# Reading a minibinder's interface with dihydroneopterin aldolase

The target, dihydroneopterin aldolase from Chitinophagaceae: MSQLITIRLEQLRFFAYHGLYEAEKKTGNEFEMNLAVTFTREDGIITHLADTLDYAAIYELVKAEMQRPRELLETFLTELAVLLHEQFPAIIHVSMSLYKLTVPIANFAGRVGVELEKSY

The starting minibinder, 93 residues long: QLVPDTPENRKRFKKILRELRPIFKKAYKLMKENPSIKKKHGADVQYSYSTYLRLRRENDPRTLKRLELVHEFMKELYKKMQREKRENKKRGQ

Folding the sequences together gives this model.
Amino acid sequence: MSQLITIRLEQLRFFAYHGLYEAEKKTGNEFEMNLAVTFTREDGIITHLADTLDYAAIYELVKAEMQRPRELLETFLTELAVLLHEQFPAIIHVSMSLYKLTVPIANFAGRVGVELEKSY
Amino acid sequence: QLVPDTPENRKRFKKILRELRPIFKKAYKLMKENPSIKKKHGADVQYSYSTYLRLRRENDPRTLKRLELVHEFMKELYKKMQREKRENKKRGQ
């Protein structure tokens, strides 16, 4: 018998240069990311780090990929999903959101973002 | 890219806000008079202006580095737009 465990990294804030427009590529933006990765383990009490996923290593992967600009946020999320599974093969599901806080829309008071849900 | 909120950074922040205002006025005027330049650069000017307005409303000197990026980008973009206006005039003559 098994249990599902989800590790969440929420409200991660990054300054990065994703975007299609030159102003975005040159002057950057603030981004907010949420990440949830799900894996399985045998039933029972988890007491050892080897039996879970290293959320610090997950964060470092996200941080490194955030510093490599993509024109589309969808590209960033779909590529990151591949890299997460490659580095952490135990992941069976990922849920991610990425929002940019400034958009080139006059009088826009909100934020724009993309979500990705993926099972492996 | 946050910096400390110091008197020096506050002074620099306010100075750049003052310098950006006329740059945006001139850029929007140039685009109004030159539709091809507006089509090519309008989104970049609008993005930069939206960022400027947000930074101005927030009035937080800790964001000075981002404001400096907007300042340098807009100075170069406006120069580029002026060159393109001159080039377009030559081809139309």

The site included a helical stretch of the target from E22 to T27, nearby strand residues such as F15 and N29, and a loop from L101 to A106. The binder faced it mainly with its second and third helices. All structures and binding outcomes here were computed, and none was checked by experiment. Each mutant was made from the running best and compared with it.

## The target's loop and the binder's third helix

Once S to N at position 50 was made, the predicted interaction with the target was greatly strengthened. On the binder's second helix, serine had only grazed the target's loop. Asparagine hydrogen-bonded to the backbone of target V103 and I105, while binder Q46 settled against P104 and I105. The longer amide probably reached backbone groups that serine could not. This mutant became the running best.

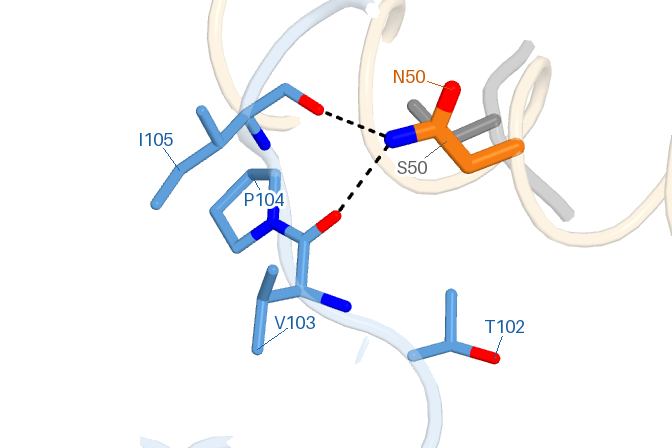
S to N at position 50 beside target T102 to I105, with the old side chain gray, the new one orange and target residues blue. These views use one predicted model apiece and draw its polar contacts as dashes; some don't hold up in repeat predictions, and the text doesn't count them.

When R to A at position 66 went ahead, the running best remained the better predicted binder. On the third helix, arginine had rested against target F15 and hydrogen-bonded to the G28 backbone. Alanine kept the F15 contact but lost the bond, a likely reason for the decline. Binder V70 also parted from target T27.

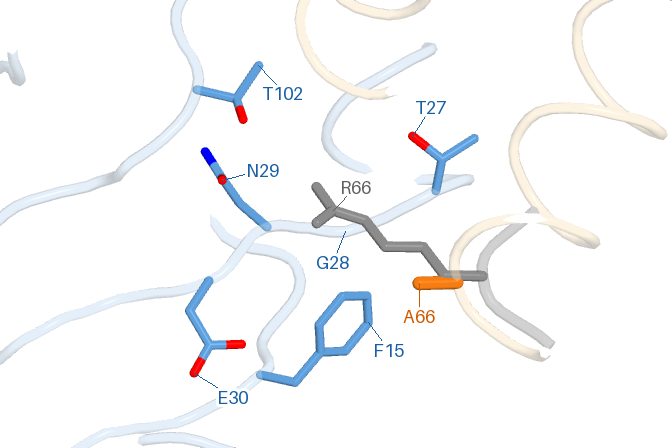
R to A at position 66 near target F15, T27 and G28.

When it came to N to I at position 50, modelled binding got worse. Isoleucine only brushed the target's loop, and its hydrocarbon side chain could not replace asparagine's hydrogen bonds. Binder Q46 lost target I105, and binder Y47 lost V103. Similar size without polarity was apparently not enough.

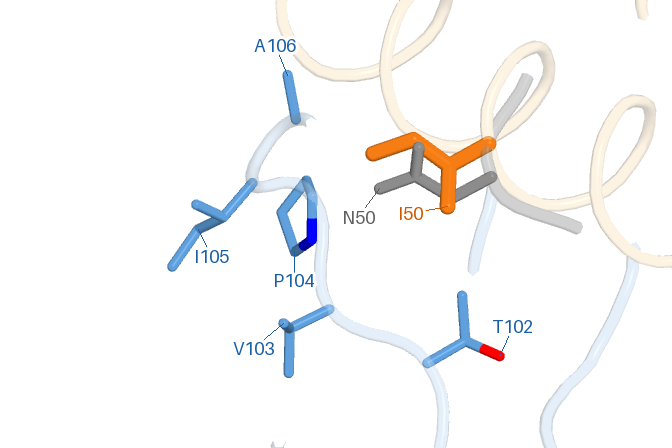
N to I at position 50 beside target T102 to A106.

From what the model said, F to L at position 73 likely diminished binding by a wide margin. The ring, on the third helix, had covered target E22, A23, K26 and T27, whereas leucine reached only A23. A broad aromatic face seemed to suit this helical surface.

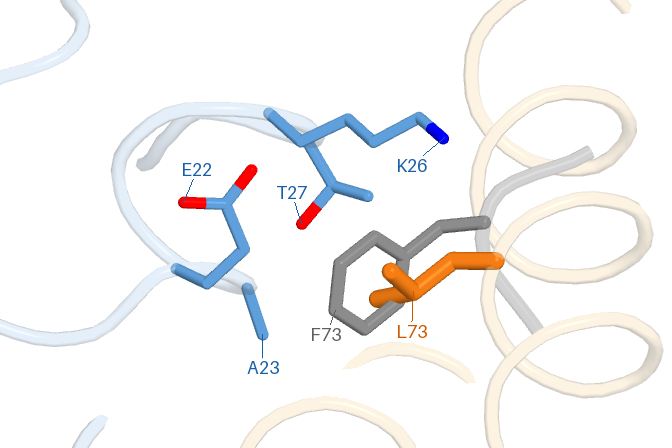
F to L at position 73 with target E22, A23, K26 and T27.

## The binder's N-terminus and second helix

The thing to know about Q to L at position 1, paired with S to A at position 48, was that it left the predicted interaction about the same. Leucine lay against target F15, as glutamine had. Alanine gave up serine's faint touch on target A23, which apparently mattered little. Neither mutation was kept.

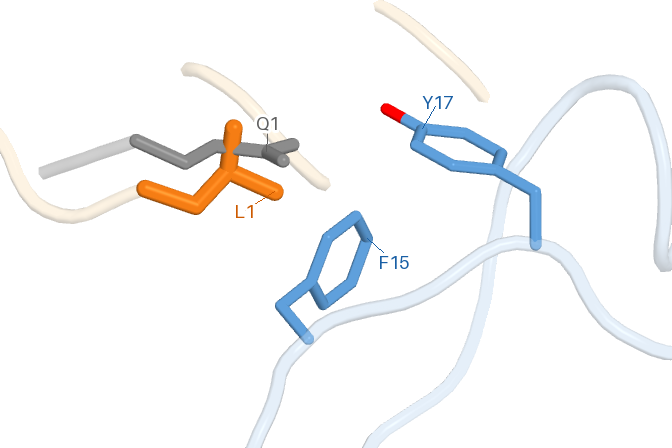
Q to L at position 1 near target F15 and Y17.

The mutant with Y to R at position 47, set against the running best, was a far weaker predicted binder. Tyrosine had bridged the site, touching target A23, E24, N29 and T102 to P104, and hydrogen-bonding to N29 and the G28 backbone. With arginine, the binder could not be placed reliably. A flexible, charged chain was presumably a poor substitute for the ring.

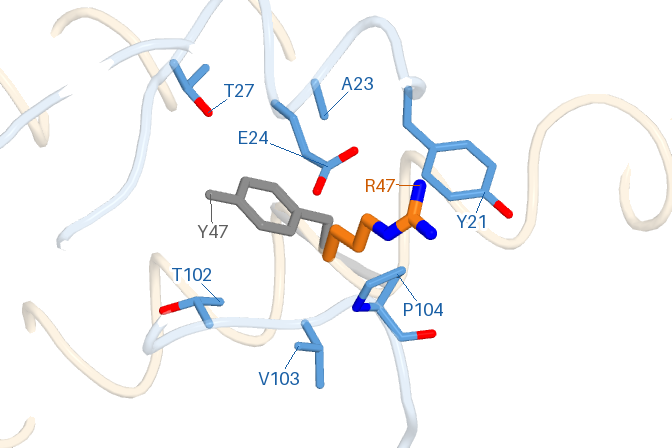
Y to R at position 47, overlaid on the earlier design's pose, near target A23, E24 and T102 to P104.

Once D to L at position 44 was made, the modelled interaction was severely undermined. Aspartate had sat against target E22 and A23 and hydrogen-bonded to their backbone, as carboxylates often do with exposed NH groups at the start of a helix. Leucine's side chain cannot do this, which may explain why no dependable binding arrangement emerged.

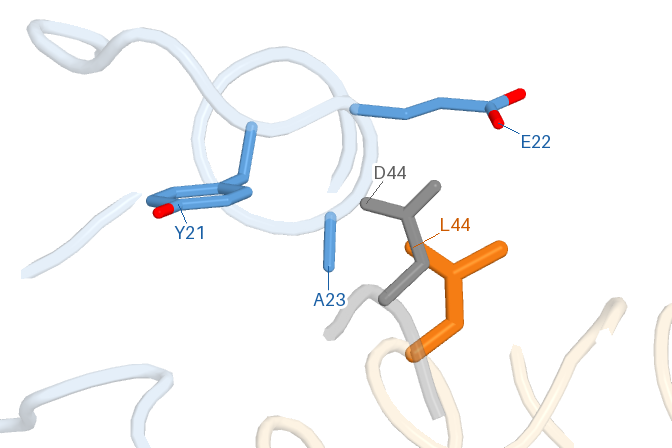
D to L at position 44 beside target Y21, E22 and A23.

When D to Y at position 44 and R to L at position 66 went ahead together, the running best was by far the better predicted binder. The mutations removed side chains that had bonded to the target backbone at E22, A23 and G28, and the binder's placement became uncertain. Both positions had already proved sensitive, so neither mutation could take sole blame.

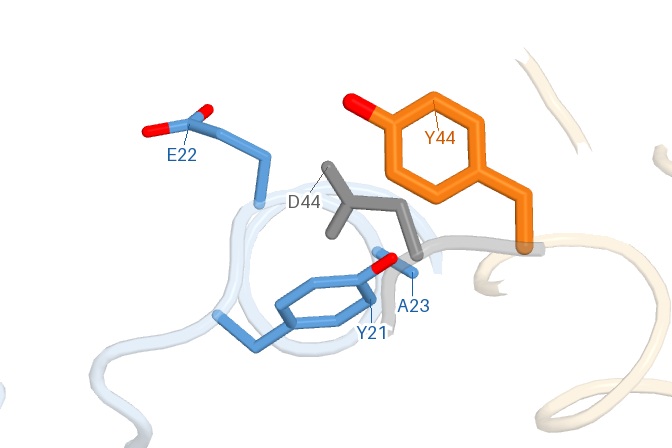
D to Y at position 44 beside target Y21, E22 and A23.

## Along the target's helix and adjoining strand

When it came to T to K at position 63 together with R to H at position 66, predicted binding got better. Threonine, in a binder loop, had made no lasting contact, but lysine formed a salt bridge with target E30. Histidine stayed against target F15 and bonded to the backbone of T27 instead of G28. Binder L69 gained target F15, while binder V70 lost T27. The charge pairing plausibly helped, though neither mutation was tested alone. Both entered the running best.

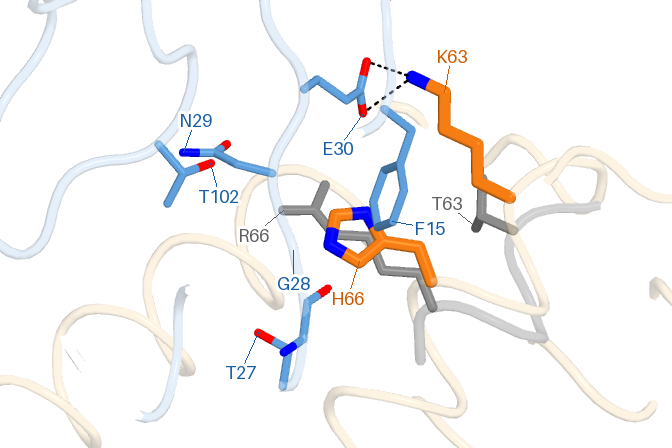
T to K at position 63 and R to H at position 66 near target F15 and T27 to E30.

From what the model said, S to R at position 48 likely diminished binding sharply. Where serine had skimmed target A23, arginine pressed against it and hydrogen-bonded to T27, which binder Y47 now touched too. However, binder D44 lost its bonds to the target's E22 and A23 backbone, and binder Q46 lost I105. The bulky side chain seemed to gain its contacts by displacing more valuable ones.

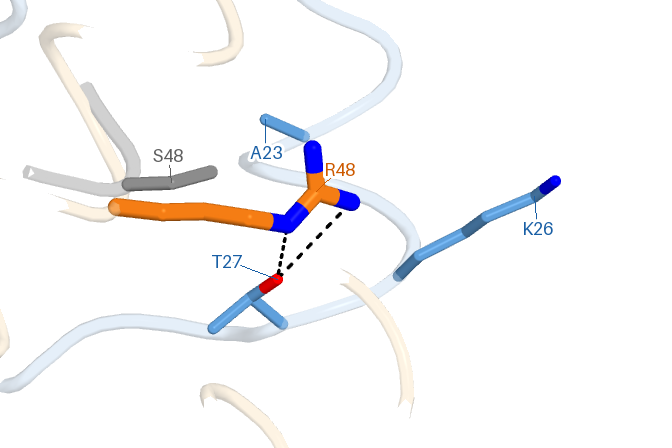
S to R at position 48 with target A23, K26 and T27.

The thing to know about Y to F at position 47 was that it strengthened the predicted interaction. Phenylalanine kept the ring's contacts with target A23, E24, N29 and T102 to P104, but gave up the hydrogen bonds to G28 and N29. The contacts alone did not explain the gain; perhaps burying the hydroxyl had cost more than its bonds repaid. F47 was carried forward.

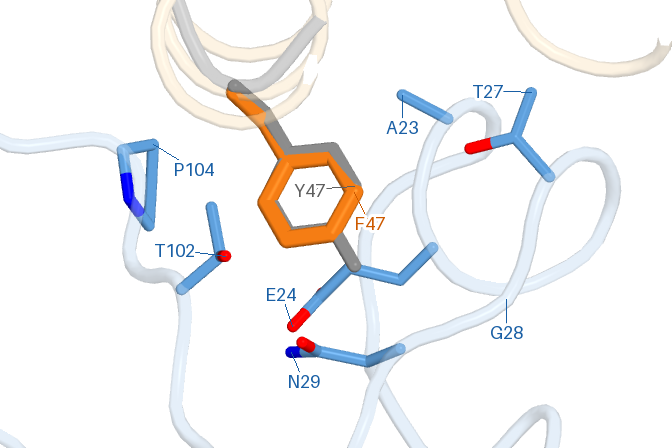
Y to F at position 47 among target A23, E24, G28, N29, T102 and P104.

The mutant with D to W at position 44 and R to W at position 54, set against the running best, was a much weaker binder in the model. Binder W44 lay against target Y21, E22 and A23 without aspartate's backbone bonds. Further along the second helix, R54 had hydrogen-bonded to target T102 and the L101 backbone, whereas W54 leaned on E30. Added bulk apparently could not replace these polar links, although the two effects were not separated.

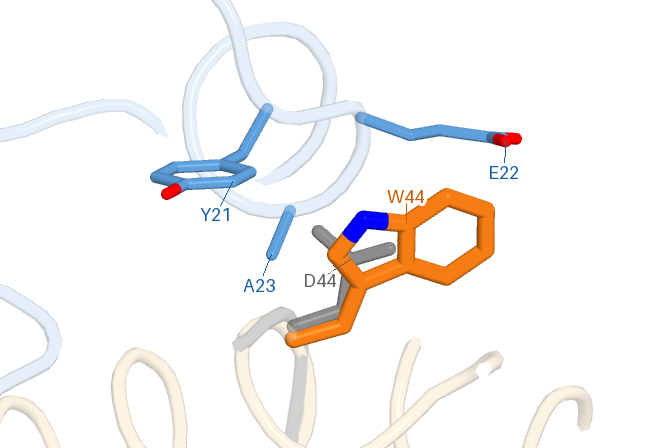
D to W at position 44 beside target Y21, E22 and A23.

Once F to Y at position 73 was made, the predicted interaction was roughly preserved. Tyrosine covered the same target residues and added a hydrogen bond to E22, but binder D44 now also sat near that residue's like charge. The shared ring seemed to be what counted, and F73 stayed.

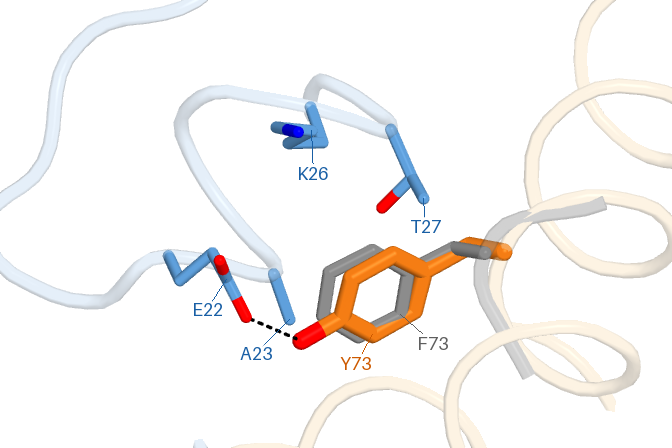
F to Y at position 73 with target E22, A23, K26 and T27.

## The rim and the binder's other surfaces

When K to E at position 32 went ahead, the running best was about matched in predicted binding. Neither side chain at this first-helix position held a contact with the target, which probably explained why reversing the charge did so little. K32 was retained.

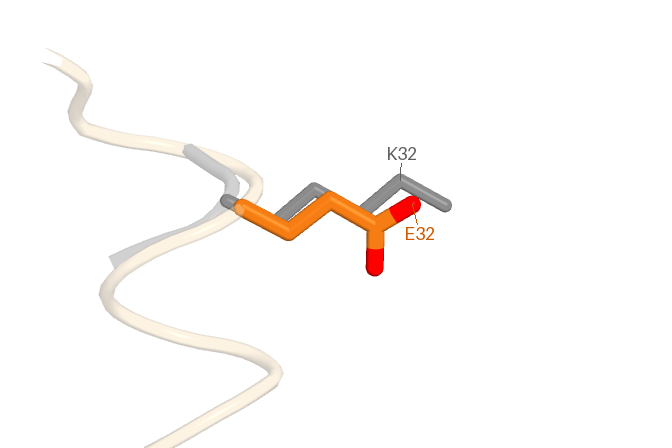
K to E at position 32, with no target residue close enough to draw.

When it came to A to P at position 43 with L to K at position 69, modelled binding stayed about where it was. Proline, on the second helix, met target Y21 as alanine had. Lysine, on the third, stayed against target T27 and traded leucine's F15 contact for a hydrogen bond to Y17, possibly an even exchange. The pair was not adopted.

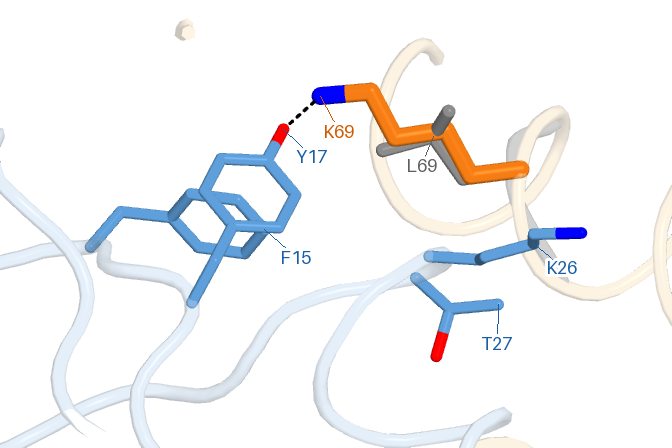
L to K at position 69 near target F15, Y17, K26 and T27.

From what the model said, P to E at position 4 with Q to Y at position 46 likely had little effect on binding. Position 4, in a binder loop, made no stable target contact either way. Tyrosine lay along target P104, I105 and A106 just as glutamine had, suggesting that either could cover that patch. The running best was unchanged.

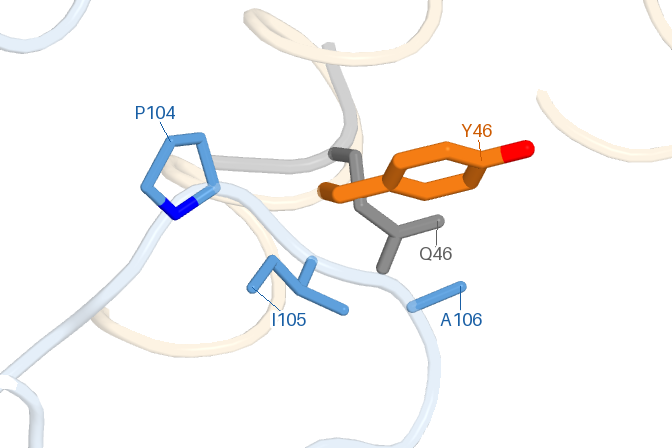
Q to Y at position 46 beside target P104, I105 and A106.

## The interface as a whole

The overall best design carried S to N at position 50, T to K at position 63, R to H at position 66 and Y to F at position 47. Its interface was modelled with confidence, and it was predicted to bind far better than the start.

Its sequence: QLVPDTPENRKRFKKILRELRPIFKKAYKLMKENPSIKKKHGADVQFSYNTYLRLRRENDPRKLKHLELVHEFMKELYKKMQREKRENKKRGQ

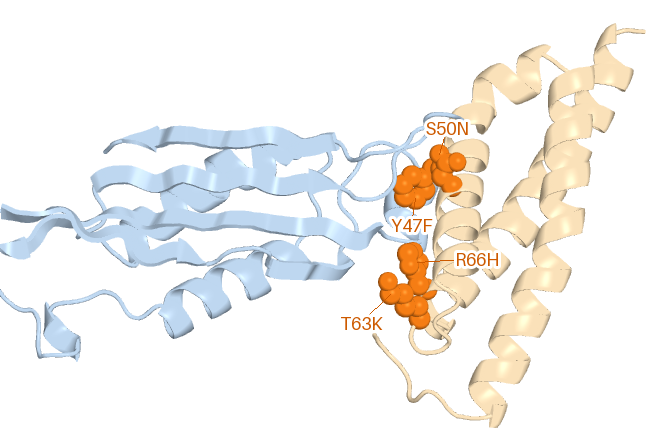
The final complex, with the target pale blue, the binder pale orange and side chains that differ from the start as orange spheres.

The predictions favored aromatic rings supported by polar side chains that reached the target's backbone. At binder position 47, phenylalanine did best at bridging the target's helix and loop, while either phenylalanine or tyrosine served at 73. Around them, binder D44 bonded to the start of the target's helix, and N50 and R54 to its loop, although R54 was never changed alone. Binder K63 and H66 were favored as a pair, offering a positive charge to target E30 and a hydrogen bond to the T27 backbone.

Binder positions 1, 4, 32, 43, 46 and 69 tolerated the mutations tried. The choices to avoid, by these predictions, were hydrophobic replacements for D44 or N50, arginine at 47, alanine at 66 and loss of the ring at 73. Position 48 was best kept small, since arginine's extra contacts there came with the loss of D44's hold on the target backbone.